The target was the polyhydroxyalkanoic acid system protein from Planctomycetia.

Target sequence: MANYYVVVPHALGQDEALARLQRFLEDIERRYAPQVSDVRGEWEQNRLEFGFVASGLSIDGAMVVEHESVEVSGPLPLIAAMFRGRIEQTIRDELARLLQ

Starting nanobody, numbered sequentially along the chain: EVQLVESGGGLVQAGGSLRLSCAASGSASFGFFARWYRQAPGKQRELVASISYGGSTYYVDSVKGRFTISRDNAENTLYLQMNSLKPEDTAVYYCWDRGPGIRGPDYWGQGTQVTVSS

Structure prediction before any mutation:
Amino acid sequence: MANYYVVVPHALGQDEALARLQRFLEDIERRYAPQVSDVRGEWEQNRLEFGFVASGLSIDGAMVVEHESVEVSGPLPLIAAMFRGRIEQTIRDELARLLQ
Amino acid sequence: EVQLVESGGGLVQAGGSLRLSCAASGSASFGFFARWYRQAPGKQRELVASISYGGSTYYVDSVKGRFTISRDNAENTLYLQMNSLKPEDTAVYYCWDRGPGIRGPDYWGQGTQVTVSS
């Protein structure tokens, strides 16, 4: 089984980072349509669980917002493993945009 | 429309086990992820466990290693296997589903009581 994992540092503090990341899923849905669809998510304190369909593949994961970093991780279906680098870079780019 | 019905609660001695079930009905059930929450008297409702459609799981620290969340997508059913139960696990247990969309509606079951005696 493959996994994806991204860690992005920030100097915003947890509350400010959380506020900015409220639109993370909406930004991904808007920016990467139509390749990304059926986006859902639910926060629990500093942890966001999410899922979406990317190019016909169901992807799920969690984002954890810490005081000095944000971590995003999840499993990848075997067929999606060849796209791990692209998936991770997309997440990294969007986090950098929101956290800059 | 999703309807969620919990079952399997009851009274059990500390150290015992219970298996909770949550049956979903309607067109789409348990979307991409589903959760169990619990609420003890006088306390806020708290997350217990979650599971994605693909089988990724998350547990709060207080139940990790003792509880196992699972789902049967063919039967539209969510389960919580609770082992090594403690009196502090006493609560009403709820299943939960998120409807379509980033800010889709919350669907809650009616709850099932779990009471763990010393």
């Amino acid at each position: 089984m493959a996994n994806y994992y991204v860690v992005v540092p920030h100097a915003l503090g947890q509350d400010e980072a959380l506020a900015r990341l409220q639109r993370f899923l909406e930004d991904i849905e808007r920016r990467y349509a139509p390749q990304v669809s059926d986006v859902r998510g639910e926060w629990e304190q500093n942890r966001l669980e999410f899922g979406f369909v990317a190019s016909g593949l169901s992807i799920d994961g969690a984002m954890v917002v810490e005081h000095e970093s944000v971590e995003v991780s999840g499993p990848l279906p075997l067929i999606a493993a060849m796209f791990r680098g692209r998936i991770e870079q997309t997440i990294r780019d969007e986090l950098a945009r929101l956290l800059q | 429309e999703v309807q969620l019905v919990e079952s399997g609660g009851g009274l059990v001695q500390a150290g015992g086990s219970l298996r909770l079930s949550c049956a979903a009905s309607g067109s789409a059930s348990f979307g991409f992820f589903a959760r169990w929450y619990r609420q003890a008297p006088g306390k806020q409702r708290e997350l217990v466990a979650s599971i994605s459609y693909g089988g990724s799981t998350y547990y709060v620290d207080s139940v990790k290693g003792r509880f196992t969340i699972s789902r049967d997508n063919a039967e539209n059913t969510l389960y919580l296997q609770m082992n090594s139960l403690k009196p502090e696990d006493t609560a009403v247990y709820y299943c939960w589903d998120r409807g379509p969309g980033i800010r889709g509606p919350d669907y809650w079951g009616q709850g099932t009581q779990v009471t763990v005696s010393s």

All structures and outcomes here were computed from models of the interface rather than measured.

Trial 1 was Phe32Ser/Tyr58Trp. The binder's Phe32, in CDR1, rested against the target's Asp38, Arg40, Gly51 and Phe52, and Tyr58, in CDR2, against its Arg47. The pair was predicted to weaken binding greatly. No reliable pose emerged, perhaps because serine left the ring's space empty.

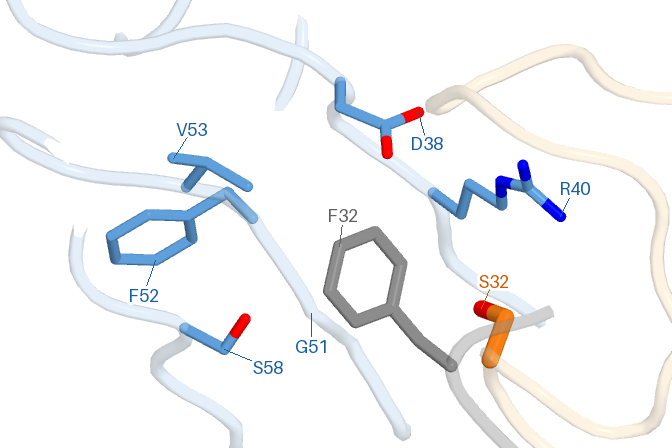
Phe32Ser is overlaid on the earlier pose near target Arg40 and Phe52, with the old side chain gray, the new orange and target residues blue. The close-ups each come from a single predicted structure, whose polar contacts are dashed; the text goes by what most predictions agree on, which may be fewer bonds.

Trial 2, Phe32Tyr/Phe33Tyr, added hydroxyls to neighboring rings. Phe33 had covered the target's Arg40, Gly41, Glu42, Glu49 and Phe50. This variant underperformed in silico. Tyr32 hydrogen-bonded to target Ser58 and Asp60, and Tyr33 to the target backbone, but Tyr33 left Arg40 through Glu42. The new bonds may not have repaid the lost packing.

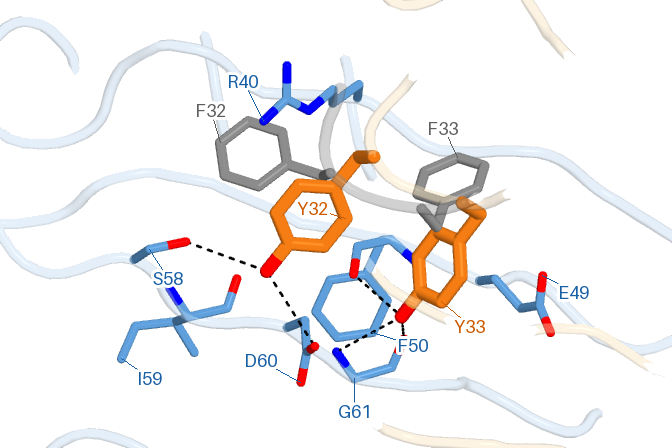
Phe32Tyr/Phe33Tyr is shown with target Arg40, Phe50, Ser58 and Asp60.

Trial 3, Phe32Met/Arg98Ser, replaced the ring beside target Arg40 and a CDR3 arginine that formed a salt bridge with target Glu42. Predicted binding weakened sharply, with no dependable pose. Losing either the flat ring or the charge pair could have been responsible.

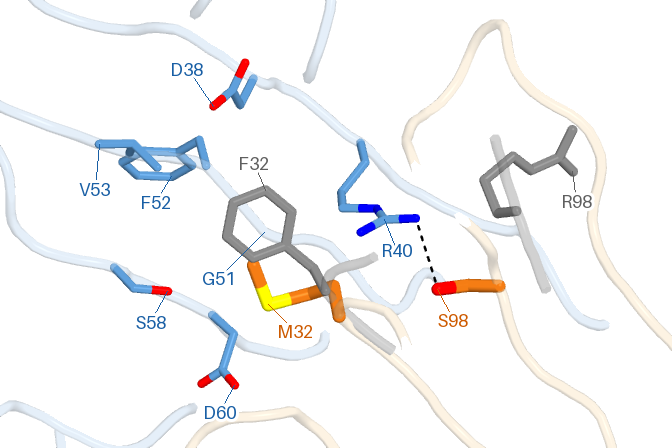
Phe32Met/Arg98Ser is shown with target Asp38, Arg40 and Phe52.

In trial 4 came Gly31Gln/Arg35Asn. Gly31 only grazed the target's Arg40, while Arg35 bonded to the backbone of its Glu42 and paired with its Glu49. The design underperformed badly in silico and found no convincing pose. Short, neutral asparagine probably could not replace arginine's reach and charge.

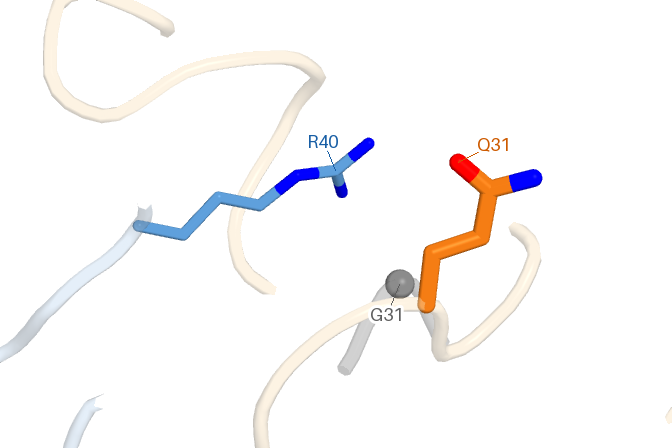
Gly31Gln is overlaid on the earlier pose beside target Arg40.

Trial 5, Arg98Tyr/Ile102Tyr, altered the partner of target Glu42 and a CDR3 isoleucine nestled against target Leu25, Glu26, Glu29 and Val39. A large weakening of binding was predicted. The pose was uncertain, but tyrosine could not have supplied Arg98's charge.

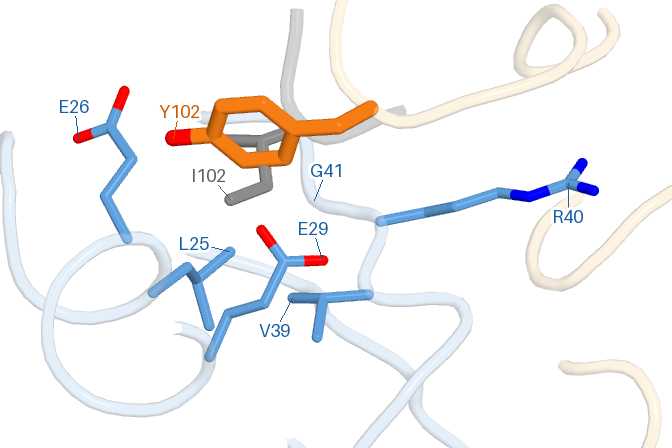
Ile102Tyr is overlaid on the earlier pose near target Leu25, Glu26, Glu29 and Val39.

Trial 6 was Arg103Met/Asp106Ser. Arg103 formed a salt bridge with the target's Glu26, and Asp106 sat near the like charge of its Glu42. In silico, the pair underperformed by a wide margin, without a trustworthy pose. Any relief from repulsion may have been outweighed by the lost bridge.

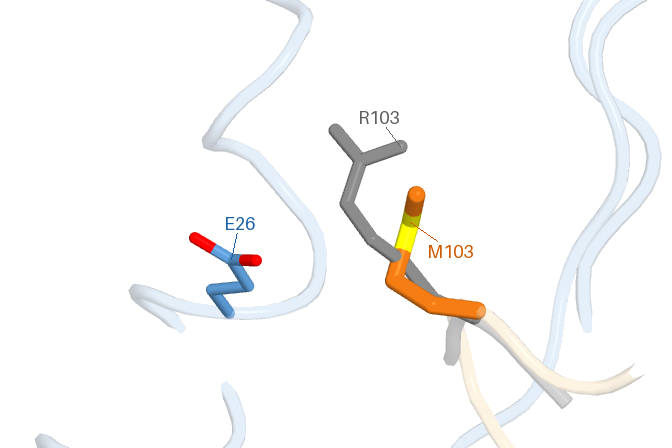
Arg103Met is shown with target Glu26.

Trial 7, Gly54Gln/Ile102Gln, changed a CDR2 glycine that brushed target Asp60 and the isoleucine beside target Leu25 and Val39. It was predicted to strengthen binding and became the best design so far. Gln54 hydrogen-bonded to target Ser58 and Asp60, while Gln102 lay against target Arg40. The added polar contacts plausibly helped, though neither change was tested alone.

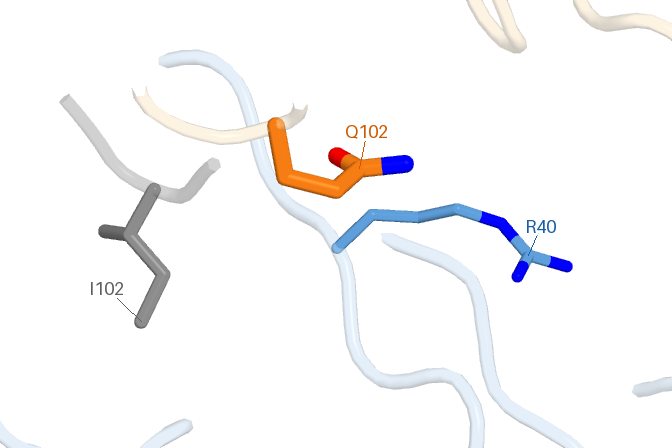
Ile102Gln is shown beside target Arg40, with the old binder overlaid on the new pose.

On that background, trial 8 introduced Phe32Tyr/Tyr58Asp. Phe32 now touched the target's Arg40, Gly51 and Asp60, and Tyr58 still leaned on its Arg47. Binding was predicted to weaken greatly, and no clear pose formed. Aspartate might have paired with Arg47, but it lacked a ring's packing surface.

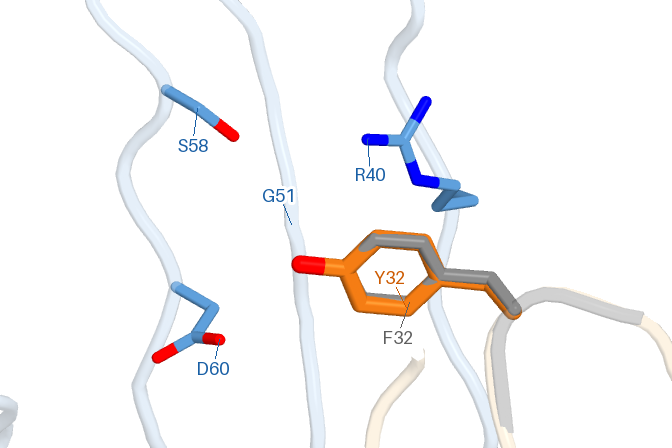
Phe32Tyr is overlaid on the earlier pose near target Arg40 and Asp60.

Trial 9 was Phe33Tyr/Tyr58Phe, at rings contacting target Glu42, Glu49 and Phe50, and target Arg47, respectively. It heavily underperformed the best design so far in silico. Phe58 kept Arg47, while Tyr33 bonded to the backbone of target Gly61 and again left Glu42. The hydroxyl may have drawn that ring out of place, though the contacts hardly explained so large a drop.

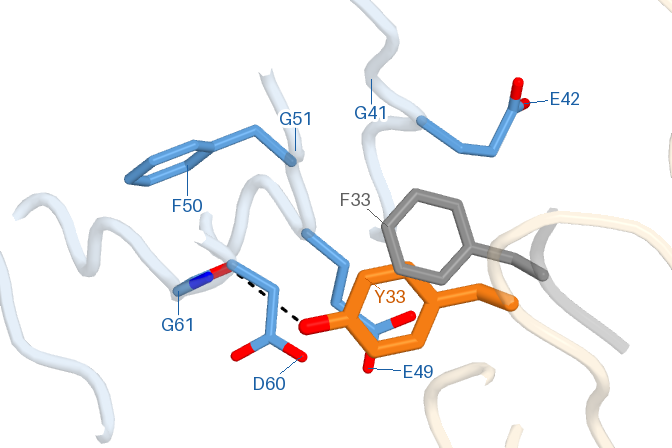
Phe33Tyr is shown with target Glu42, Glu49, Phe50 and Gly61.

Trial 10, Gln54Gly/Arg103Ser, removed the glutamine bonded to target Ser58 and Asp60 and an arginine now only skimming target Glu26. The changes were predicted to weaken binding. Gly54 scarcely reached Asp60, and Ser103 made no lasting contact. The missing hydrogen bonds were a likely cause, although Ser103 could have contributed.

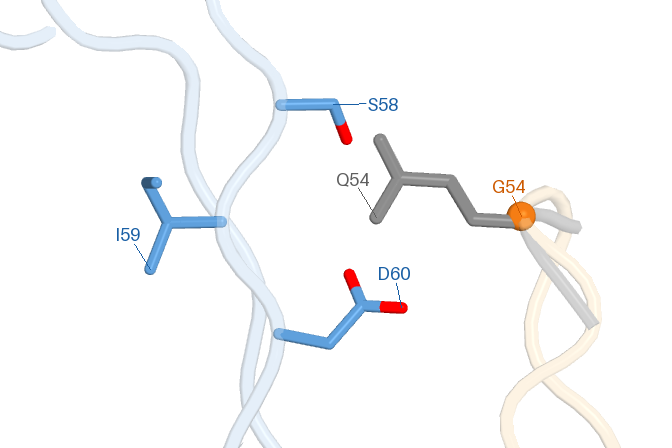
Gln54Gly is shown with target Ser58, Ile59 and Asp60.

In trial 11, Gly31Asp/Asp106Glu changed two residues with no stable target contact. The variant outperformed in silico and took over as the best design so far. The pose shifted, and Asp31 formed a salt bridge with target Arg40. That pairing may have helped, whereas Glu106, near the like charge of target Glu42, offered no obvious benefit.

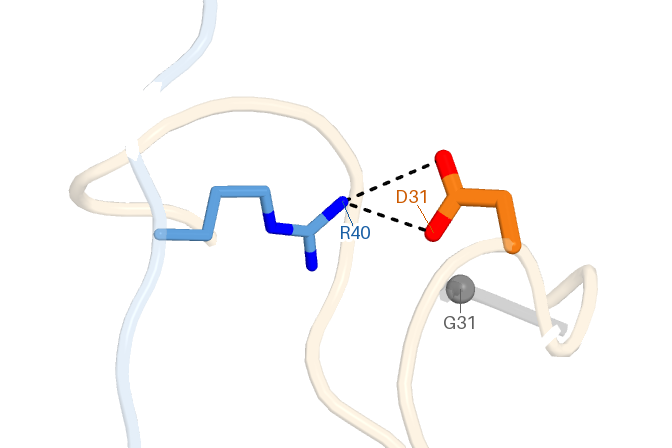
Gly31Asp is shown beside target Arg40, with the old binder overlaid on the new pose.

Trial 12 applied Phe33Asn/Arg98Tyr to this design, where Phe33 lay against target Glu49 and Asp60, and Arg98 still paired with target Glu42. Predicted binding weakened severely, leaving no credible pose. Giving up both a ring and a salt bridge was probably too costly.

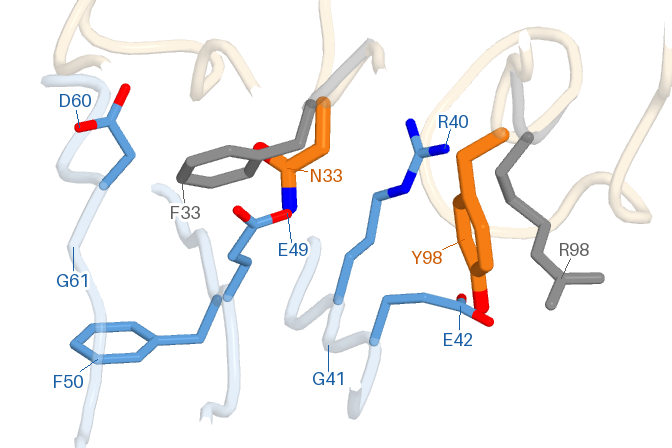
Phe33Asn/Arg98Tyr is overlaid on the earlier pose near target Glu42, Glu49 and Asp60.

Trial 13 was Phe32Tyr/Arg103Ser. Phe32 now contacted the target's Arg40, Gly41 and Phe50, while Arg103 had no regular partner. The result underperformed in silico. Tyr32 hydrogen-bonded to Arg40, but the binder's Asp31 lost its bridge to that residue, suggesting that the two competed. Ser103 remained out of contact.

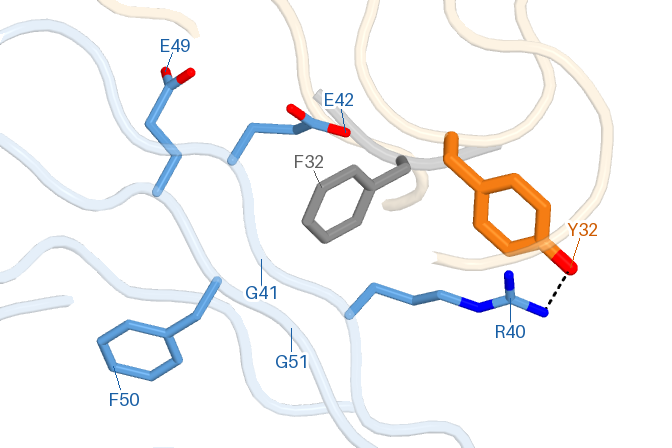
Phe32Tyr is shown with target Arg40, Gly41 and Phe50.

Trial 14, Asp31Gly/Phe32Tyr, removed the aspartate paired with target Arg40 and altered the ring resting on that arginine. Binding was predicted to strengthen, making this the best design so far. In a shifted pose, Tyr32 hydrogen-bonded to both Arg40 and target Asp60, and Phe33 regained target Arg40 through Glu42. Tyr32 had appeared in three less successful variants, so its value seemed to depend on the accompanying residues.

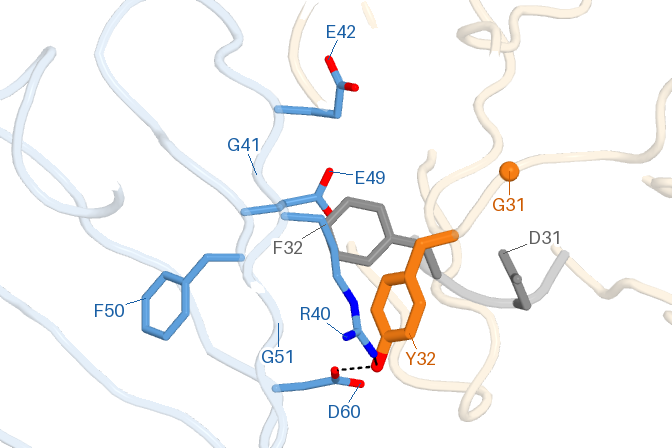
Asp31Gly/Phe32Tyr is shown with target Arg40, Glu42 and Asp60.

Trial 15 made Arg35His/Trp96His in that design. Arg35 bonded to the backbone of target Glu42 and Trp43 and paired with target Glu49, while Trp96 pressed against Glu42. The variant underperformed greatly in silico. His35 kept only a hydrogen bond to Glu49, and His96 lost steady contact. Both histidines were probably too short for these roles.

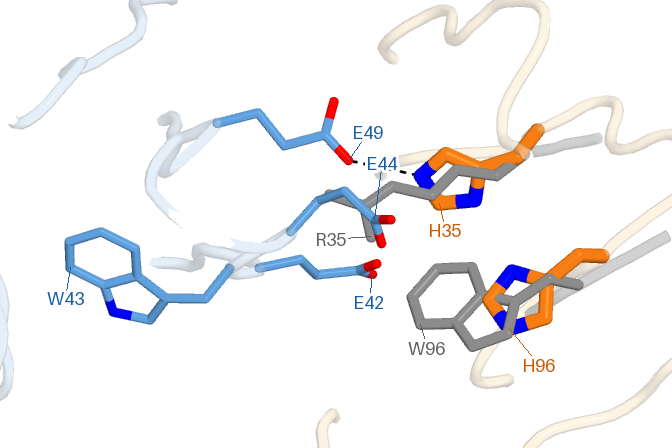
Arg35His/Trp96His is shown with target Glu42, Trp43, Glu44 and Glu49.

Trial 16, Tyr32Glu/Arg35Lys, replaced the tyrosine linking target Arg40 and Asp60 and the arginine holding the target's backbone and Glu49. The prediction was for much weaker binding. Glu32 paired with Arg40 but sat near the like charge of Asp60. Lys35 bridged to target Glu44 and Glu49 but lost the backbone bonds. Extra salt bridges apparently could not offset these costs.

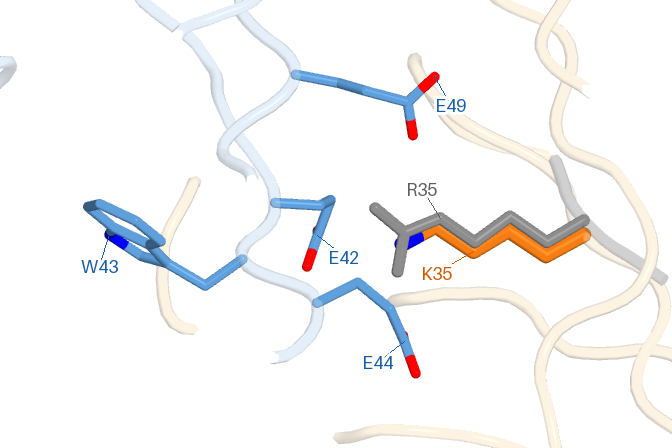
Arg35Lys is shown with target Glu42, Trp43, Glu44 and Glu49.

Trial 17, Tyr32Asp/Phe33Lys, put charges in place of the rings covering target Arg40 through Glu42, Glu49, Phe50 and Asp60. It underperformed markedly in silico, with no settled pose. Although opposite charges lay nearby, this surface seemed to need aromatic packing.

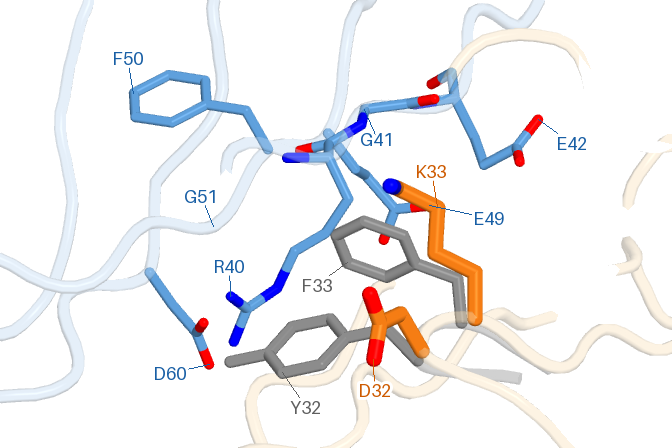
Tyr32Asp/Phe33Lys is overlaid on the earlier pose near target Arg40, Glu42, Glu49 and Asp60.

The best design overall came from trial 14 and carried Phe32Tyr/Gly54Gln/Ile102Gln/Asp106Glu. It was predicted to bind far more strongly than the start, with a confidently modelled interface.

Final sequence: EVQLVESGGGLVQAGGSLRLSCAASGSASFGYFARWYRQAPGKQRELVASISYQGSTYYVDSVKGRFTISRDNAENTLYLQMNSLKPEDTAVYYCWDRGPGQRGPEYWGQGTQVTVSS

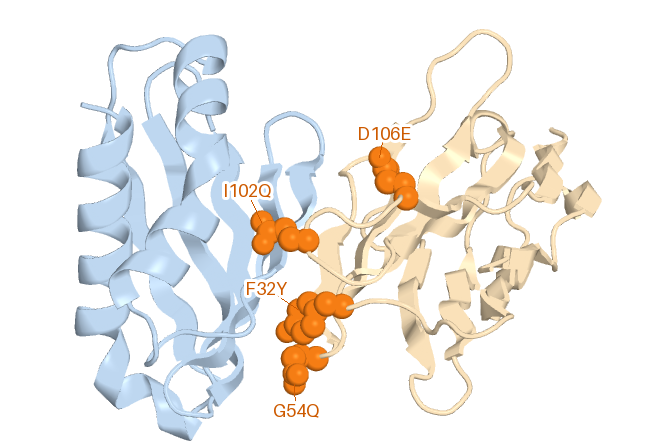
The final complex is shown with the target pale blue, the binder pale orange and side chains differing from the start as orange spheres.

Against this target's largely acidic strands, the predictions favored aromatic packing supported by long, basic side chains. On the binder, that meant phenylalanine at 33 over target Arg40 through Glu42, and tyrosine at 32, alongside Gly31, linking target Arg40 and Asp60. Arg35 held the target's backbone and Glu49, while Trp96 and Arg98 met its Glu42.

Around that core, the favored design placed neutral, polar Ser52, Gln54 and Ser56 at target Asp60, Ser50 at target Glu49, Tyr58 against target Arg47, and framework Tyr37 and Leu47 against target Glu44. Binder positions 102 and 106 made no steady contact in the end.

Because changes always came in pairs, individual effects remained inferences. Still, the predictions argued against losing the ring at binder position 32 or 33, adding a hydroxyl at 33, or replacing Arg35 or Arg98. They did not favor trading packing and backbone hydrogen bonds for additional charge pairs.